Fitting a two-helix minibinder to a small, greasy patch with charged edges

The target is protein-L-isoaspartate carboxylmethyltransferase from Microbacterium sp., possibly only one domain of it. The site poses a mixed chemical problem. Its floor is made of small or greasy side chains on helices: L19, P81, A82, L85, A88, A96, A99, F100, A103, I106 and A107. Two arginines, R86 and R104, bring positive charge, and a loop of G20, Y21 and P22 offers an aromatic ring and some polar backbone. A binder has to cover the greasy floor, satisfy the polar groups and avoid clashes, all at once.

Target sequence: MAFPNAQTLQTWVDEFRDLGYPSAGTLRVLARDGDAATEDGLLTVHLADAETSIYVEPESSASERWLITLEARDEPITLDPAAMLRLAGELASVSALCAFLEARSIAARADRTA

The binder is an 86-residue minibinder that meets this site with two helices. On helix 1, E17 pairs its charge with the target's R86, Q21 lies against L85 and R86, I24 meets P22, and Q28 and N31 hydrogen-bond to loop backbone. On helix 2, A47, Y48, F51, Q55 and W62 face the target.

Starting binder sequence: MSKLERHIERLKEDIEEAKKQKAIAEKQYDNVERAFFKNRAEGGDQAYIDFLENQMDHDEEWIDAVQEQIDNMEELLEKLEEELAQ

The predicted pose of the binder on its target:
Amino acid sequence: MAFPNAQTLQTWVDEFRDLGYPSAGTLRVLARDGDAATEDGLLTVHLADAETSIYVEPESSASERWLITLEARDEPITLDPAAMLRLAGELASVSALCAFLEARSIAARADRTA
Amino acid sequence: MSKLERHIERLKEDIEEAKKQKAIAEKQYDNVERAFFKNRAEGGDQAYIDFLENQMDHDEEWIDAVQEQIDNMEELLEKLEEELAQ
Repeated sequence: MAFPNAQTLQTWVDEFRDLGYPSAGTLRVLARDGDAATEDGLLTVHLADAETSIYVEPESSASERWLITLEARDEPITLDPAAMLRLAGELASVSALCAFLEARSIAARADRTA
Repeated sequence: MSKLERHIERLKEDIEEAKKQKAIAEKQYDNVERAFFKNRAEGGDQAYIDFLENQMDHDEEWIDAVQEQIDNMEELLEKLEEELAQ
């Protein structure tokens, strides 16, 4: 069984949102096969100014590390400086999300092994 | 509108956005700081406390970097407005 499942991941995402990080894109928890209680979870984020989707998922079932995948684009994008600065803020939020998820993963695995 | 006037207008817009981003980061720093001290006082999970502390450091560095950008842009704006006044 994958860890965390989509239901657990939704709980962690709700906690992350309570910290008040601005979400410039859409942060969504997905269940791979539609059953949040038993299926591993996947996070998607859309970077609005970059018109790019991001997936966030664990490195492996045995790891507390989370990895970010930026989807390939067909064409380059061009941003003015204001849009670039907004994108930088979005990226900082995604980085914080991954660090938060790692901290939650560490605590959850410690509980399982105790 | 002249090329110089368009440049000044766009620079003002960039400065406003940067000030907005700085205010967002300042509010985020305050939120994280509040959570940090609460978790320290209540004996929260250590991995989470470490995350909060590291995030405070990151937010502070970001605030400083954005402020430096604002300062540089405001200096340029002053020069462009002097040029326009000639």

Both the structures and the outcomes below are computed, and no experiment has yet tested them. Each variant is compared with the template, meaning the best design so far, and replaces it only if it is predicted to be better.

The first variant carries four mutations: E to G at position 13, A to P at 47, E to T at 60 and K for E at 83. Only A47 touches the target, resting on A103 and I106 near the start of helix 2. The variant is predicted to bind better, and it becomes the template. P47 keeps both contacts, while the neighboring D45 now forms a salt bridge with the target's R104 and reaches A107. That new charge pairing may help, though the four mutations cannot be separated.

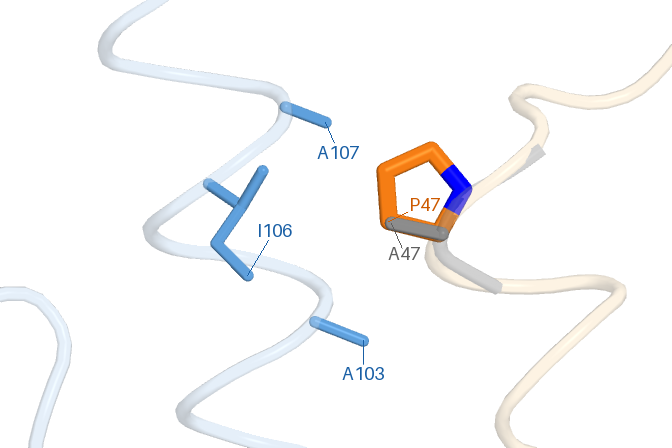
A to P at position 47, with the old side chain gray, the new one orange and the target's A103, I106 and A107 blue. Throughout, dashed lines are the polar contacts of just the one model drawn; some don't hold up in repeat predictions, and the text doesn't count them.

Next come V to F at position 32 and F to Y at 51. In the template, V32 only grazes the target's Y21, while F51 sits on helix 2 against L19, A99 and F100. This variant is predicted to bind far worse. The model no longer places it with confidence, so there are no new contacts to read. One possible reason is that Y51 brings a polar hydroxyl to a greasy spot.

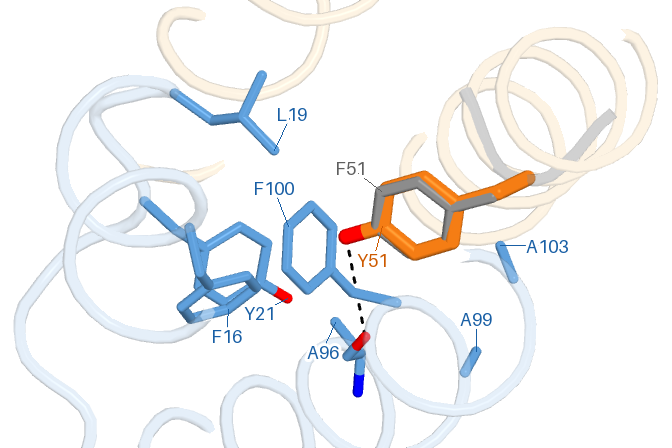
F to Y at position 51, near the target's L19, A96, A99, F100 and A103.

Another variant combines P to D at position 47, Y to Q at 48, L to F at 52 and Q to R at 69. P47 covers A103 and I106, Y48 lies on F100 and R104, L52 meets L19, and Q69 just brushes L85. The modelled interface deteriorates badly. D47, F52 and R69 keep their neighbors, but Q48 gives up F100 for A103, and the salt bridge from D45 to R104 is lost. A likely factor is that D47 sets a charge against greasy residues.

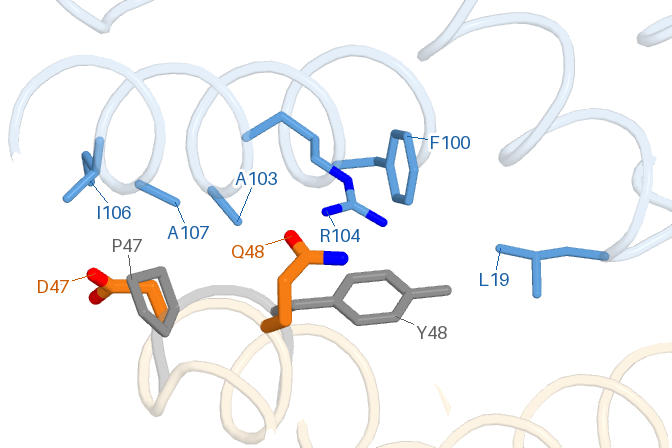
Y to Q at position 48 and P to D at 47, with the target's F100, A103, R104 and I106.

Four mutations follow: D to N at position 14, P to A at 47, T to E at 60 and L to M at 76. D14 has light contact with P81 and A82, P47 holds A103 and I106, and the other two touch nothing. The outcome is predicted to be worse. N14 and A47 keep the same neighbors, but D45 again loses its salt bridge with R104, which may account for some of the drop.

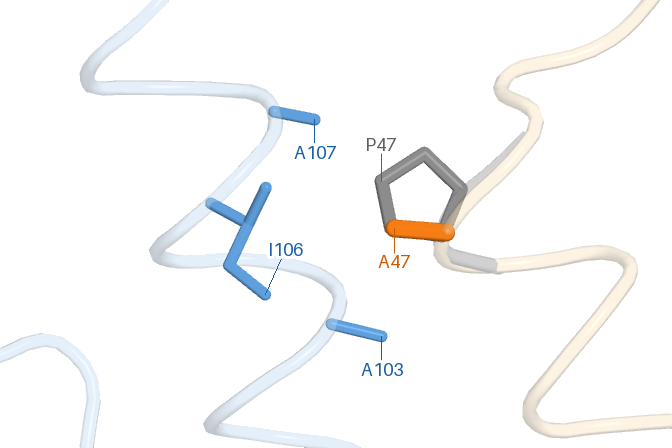
P to A at position 47, beside the target's A103, I106 and A107.

The next variant has E to I at position 17, Q to Y at 28, N to T at 31 and Y to M at 48. E17 lies on A82 and R86 and pairs with R86's charge. Q28 hydrogen-bonds to the backbone of L19 and Y21, N31 to that of L19, and Y48 covers F100 and R104. Binding is predicted to be far worse. I17 keeps only A82, and Y28 spreads over G20, Y21 and P22 without either hydrogen bond. T31 still touches L19 but loses its hydrogen bond, while M48 keeps its contacts. Uncharged I17 cannot pair with R86, which probably contributes.

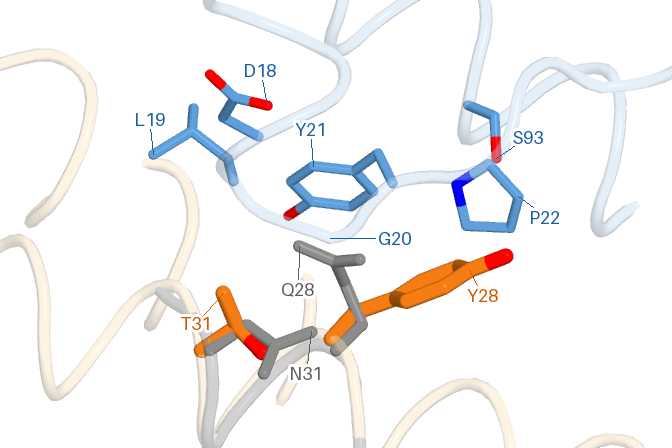
Q to Y at position 28 and N to T at 31, around the target's L19, G20, Y21 and P22.

Two mutations come together here: D to Q at position 45 and F to W at 51. D45 holds R104 through a salt bridge and touches A107, while F51 fills the space by L19, A99 and F100. The variant is predicted to bind worse. Yet W51 touches more of the target, adding F16, Y21, A96 and A103 and a hydrogen bond to the backbone of A96. Q45 keeps only a hydrogen bond to R104, and losing the charge pairing may matter. The added contacts at position 51 do not explain the result.

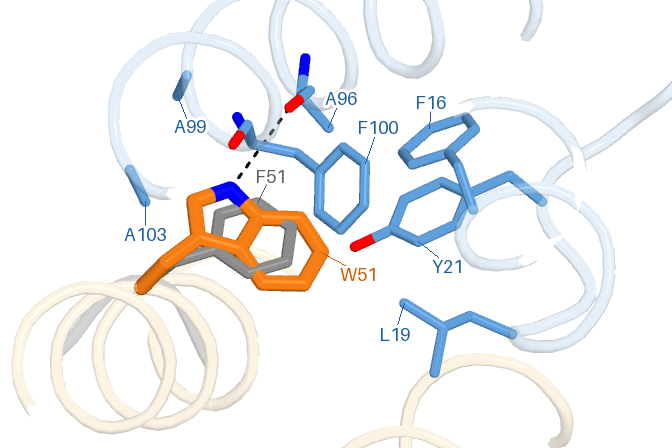
F to W at position 51, with the target's L19, A96, A99, F100 and A103.

At the helix 1 edge, D becomes Y at position 14 and Q becomes R at 28. D14 lightly meets P81 and A82; Q28 has its two backbone hydrogen bonds, to L19 and Y21, and lies on Y21. No real change is predicted, and the template stays. Y14 settles on P81, and R28 covers G20 and Y21 but loses both hydrogen bonds. New surface contact may be offsetting the lost polar ones.

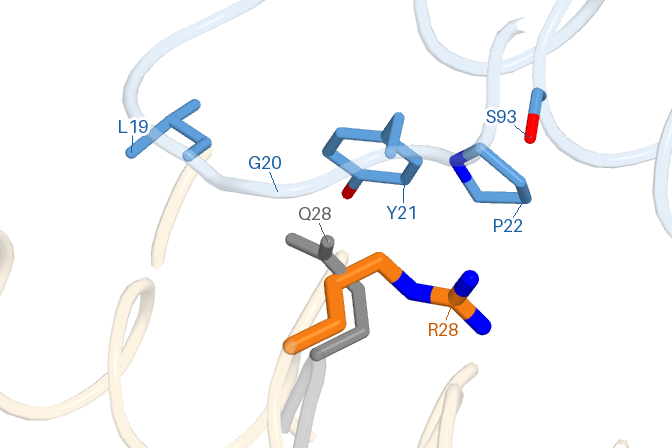
Q to R at position 28, near the target's L19, G20, Y21 and P22.

A further helix 1 variant has E to S at position 17, Q to E at 21, Q to H at 28 and N to S at 31. These residues cover A82 and R86, L85 and R86, Y21, and L19 respectively, with E17's salt bridge to R86 and the hydrogen bonds of Q28 and N31. The modelled interface becomes worse. S17 has only faint contact left, E21 keeps its neighbors, H28 rests on G20 and Y21 without hydrogen bonds, and S31 keeps its bond to L19's backbone. The loss of E17's charge opposite R86 is a plausible cause.

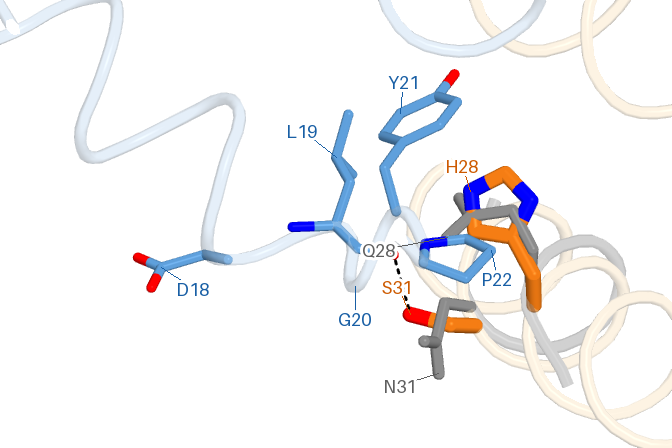
Q to H at position 28 and N to S at 31, with the target's L19, G20, Y21 and P22.

Now Q becomes D at position 21 and N at 28. Q21 lies on L85 and R86, and Q28 makes its usual contacts with L19 and Y21. The prediction is about level with the template, which is kept. D21 touches its neighbors only lightly, and N28 keeps the hydrogen bond to L19 but not the one to Y21. E17 rests less closely on A82 and R86, while V32 gains L19 and Y21. These small gains and losses may cancel.

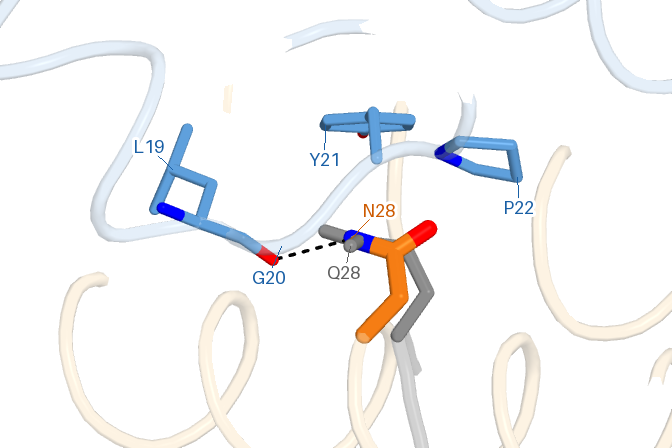
Q to N at position 28, beside the target's L19, G20, Y21 and P22.

D to N at position 14 and P to A at 47 return, now with D to F at 59 and L to I at 76. D59 and L76 touch nothing in the template. Overall, the predicted binding hardly moves, and the template is unchanged. A47 keeps A103 and I106, and F59 reaches Y21, but D45 loses both R104 and A107. F59's aromatic contact may compensate for that loss, though the mixture leaves this open.

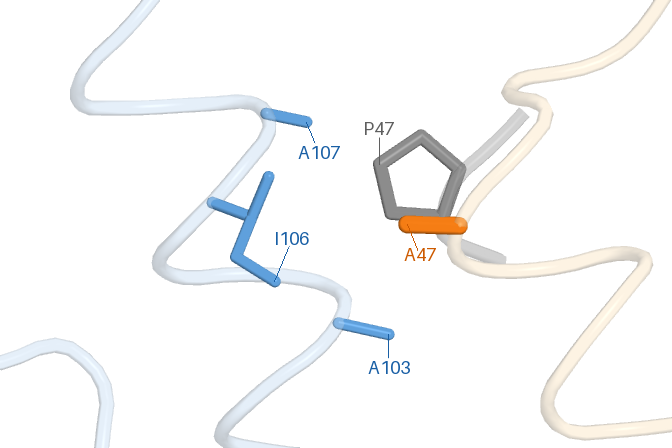
P to A at position 47, with the target's A103, I106 and A107.

The next set is E to A at position 16, Q to H at 28, Q to Y at 55 and W to F at 62. E16 makes no contact and Q28 serves the loop. Q55 hydrogen-bonds to Y21 and touches A96, and W62 covers L85 and A88. A far worse result is predicted, with no reliable placement and so no contacts to compare. Y55 and F62 are both possible causes, since one adds bulk and the other removes it, but nothing here separates them.

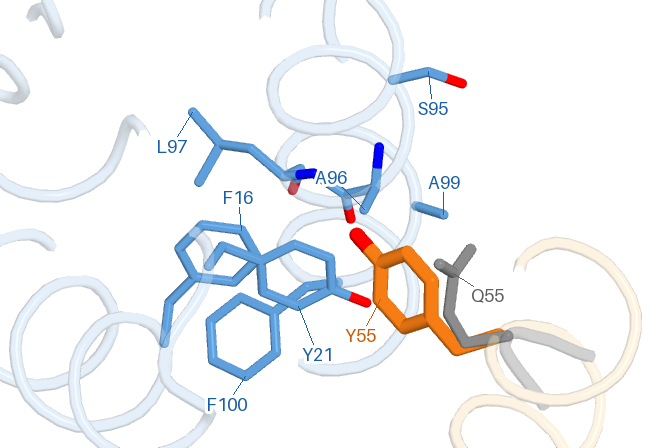
Q to Y at position 55, laid onto the earlier design's pose, near the target's Y21, A96, A99 and F100.

Here A becomes V at position 18, Q becomes E at 21, P becomes L at 47 and L becomes I at 52. A18 skims L85, Q21 lies on L85 and R86, P47 on A103 and I106, and L52 on L19. The variant is predicted to bind far worse. V18 gains L85 and E21 holds its place, but L47 loses A103, I52 touches nothing, and D45 lets go of R104 and A107. L and I are equally greasy, so the different shape of I52 may be what costs it L19.

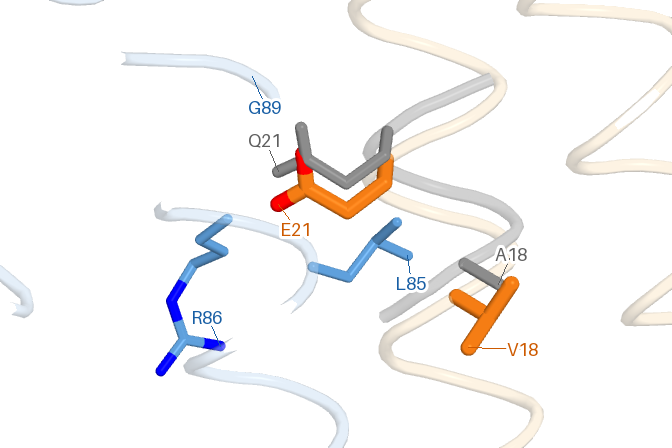
Q to E at position 21 and A to V at 18, around the target's L85, R86 and G89.

F to Y at position 51 appears again, this time with Q to L at 69. F51 sits against L19, A99 and F100, and Q69 is at the fringe of L85. Again the modelled interface deteriorates severely. Y51 gains a hydrogen bond to the backbone of A96 but loses L19, while L69 settles onto L85. The likely cost is a polar hydroxyl among greasy neighbors, which fits both variants with Y51.

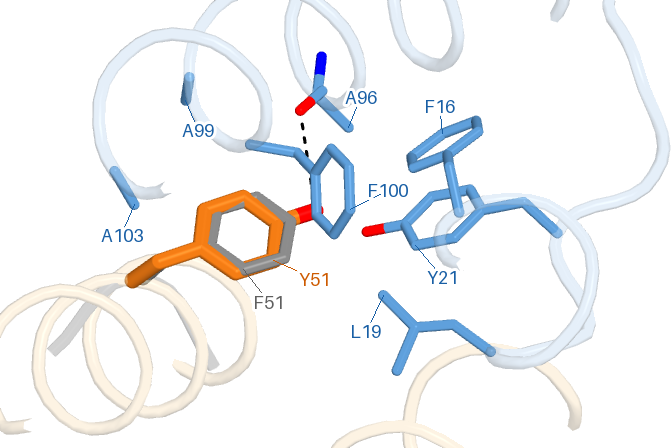
F to Y at position 51, with the target's L19, A96, A99 and F100.

Four positions change next: E to V at 17, Q to I at 21, L to R at 52 and H to N at 58. E17 pairs with R86, Q21 lies on L85 and R86, L52 meets L19, and H58 comes just within reach of A92. Much weaker binding is predicted, and the model finds no trustworthy arrangement. V17 cannot pair with R86, and R52 would bring charge to greasy L19; either could contribute.

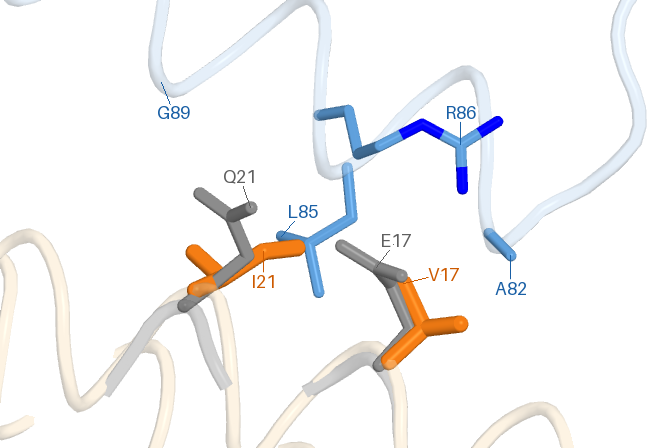
Q to I at position 21 and E to V at 17, laid onto the earlier design's pose, near the target's A82, L85 and R86.

The following variant has D to V at position 14, P to F at 47, Y to W at 48 and F to W at 51. The last three line helix 2, where P47 meets A103 and I106, Y48 meets F100 and R104, and F51 meets L19, A99 and F100. It is predicted to be far worse, again without a dependable pose. Three larger side chains close together may simply crowd the site.

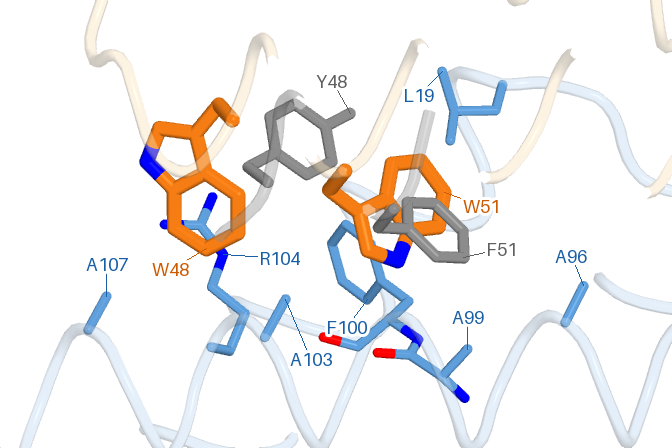
F to W at position 51 and Y to W at 48, with the target's L19, A99, F100, A103 and R104.

Two neighbors on helix 2 change together: F to D at position 51 and Q to I at 55. F51 covers L19, A99 and F100, and Q55 hydrogen-bonds to Y21 and touches A96. The predicted outcome is far worse, and the binder cannot be placed reliably. A negative charge at 51, surrounded by greasy residues, is a probable reason, and I55 also cannot replace the hydrogen bond.

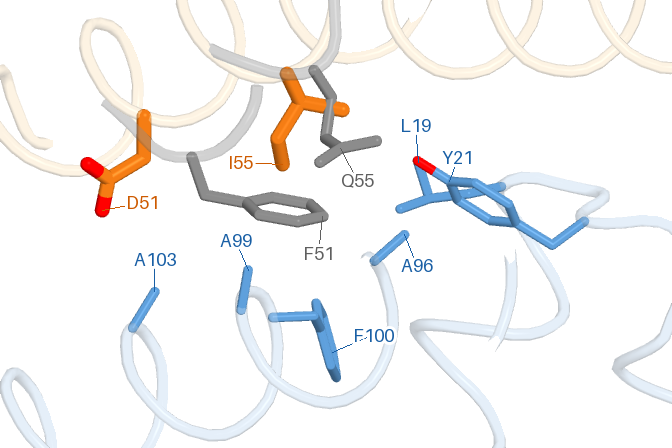
F to D at position 51 and Q to I at 55, laid onto the earlier design's pose, near the target's L19, Y21, A96, A99 and F100.

N to A at position 39 and D to L at 59 both fall where the template makes no contact with the target. This variant is predicted to bind better and becomes the new template. A39 and L59 still touch nothing. Elsewhere, V32 and Q55 now rest on Y21, while Q21 moves off R86 and N31 loses its hydrogen bond to L19. The contacts do not clearly explain the gain.

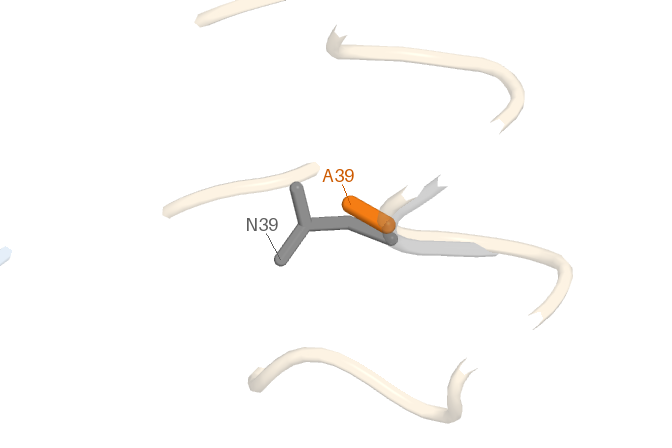
N to A at position 39, where no target residue is close enough to be drawn.

With that template, I becomes E at position 24 and F becomes I at 51. I24 rests on P22, and F51 now spans L19, A96, A99 and F100. Binding is predicted to be far worse, with no confident placement to examine. I51 is greasy but lacks the aromatic ring, and E24 puts a charge beside P22; either may be to blame.

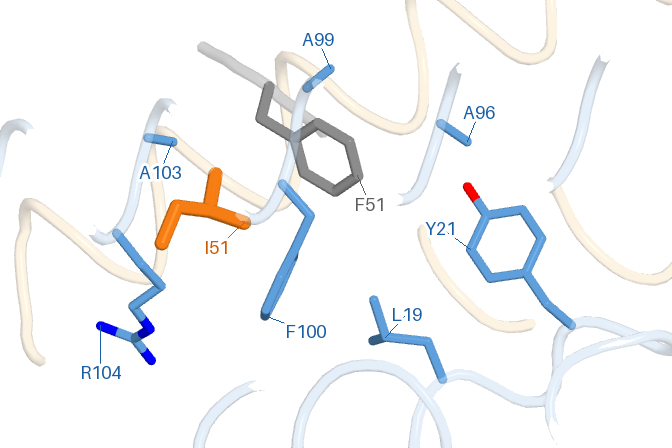
F to I at position 51, with the target's L19, A96, A99, F100 and A103.

F to V at position 51 is paired with Q to F at 55. F51 has the same four neighbors as before, and Q55 hydrogen-bonds to Y21 while touching Y21 and A96. The modelled interface is far worse. V51 keeps A99 and F100 and adds A103, but loses L19 and A96. F55 spreads over F16, L19, Y21, A96 and F100 without the hydrogen bond, and Q28 loses both of its own. V51 is probably too small to fill F51's place, and F55's wide contact does not make up for it.

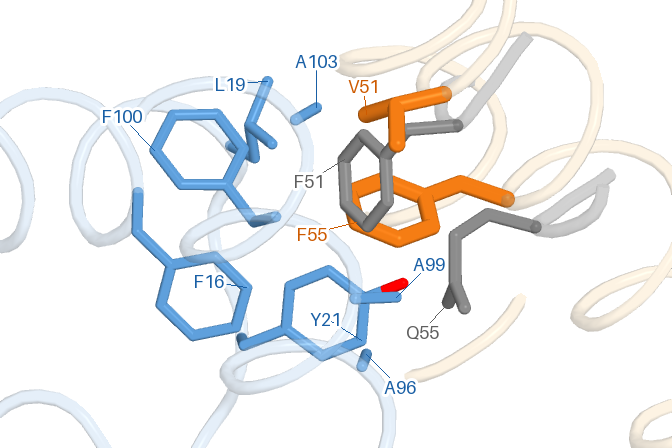
F to V at position 51 and Q to F at 55, near the target's L19, Y21, A96, A99 and F100.

The best design overall is therefore the variant with A39 and L59, which also carries G13, P47, T60 and K83. It is predicted to bind better than the starting binder.

Final binder sequence: MSKLERHIERLKGDIEEAKKQKAIAEKQYDNVERAFFKARAEGGDQPYIDFLENQMDHLTEWIDAVQEQIDNMEELLEKLEEKLAQ

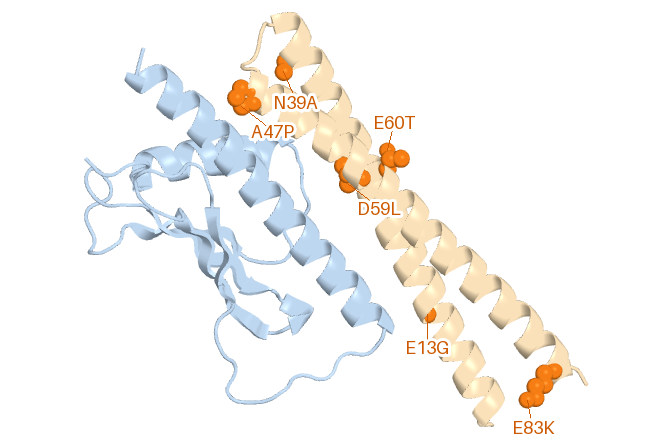
The whole final complex, with the target pale blue, the binder pale orange and the side chains that differ from the start shown as orange spheres.

What does this target want from a binder? The predictions favor a greasy aromatic at position 51, and F above all, against L19, A96, A99 and F100. Every replacement tried there, whether Y, W, I, V or D, belongs to a variant predicted to be worse, though always alongside other mutations. Beside it, they favor Y at 48 over F100 and R104, L at 52 against L19, and Q at 55, which both touches and hydrogen-bonds to Y21. Changes at these three positions appear only in far worse variants, so each is best kept, even if its own share is unproven.

Position 47 suits a small, uncharged residue against A103 and I106. P is in the best design and A looks tolerable, while D, L and F all sit in far worse variants. Negative charge belongs opposite the arginines: E17 facing R86, and probably D45 facing R104, although one variant holds level without the D45 pairing. I24 and W62 are worth keeping too, on thinner evidence.

The helix 1 edge is more forgiving. Q28 can become R or N, and D14 can become Y or N, in variants predicted to be about level. Positions away from the target deserve attention as well, since both improvements include mutations that touch nothing. The things to avoid are charge or added polarity in the greasy center, several bulky replacements side by side, and the assumption that more contact means better binding.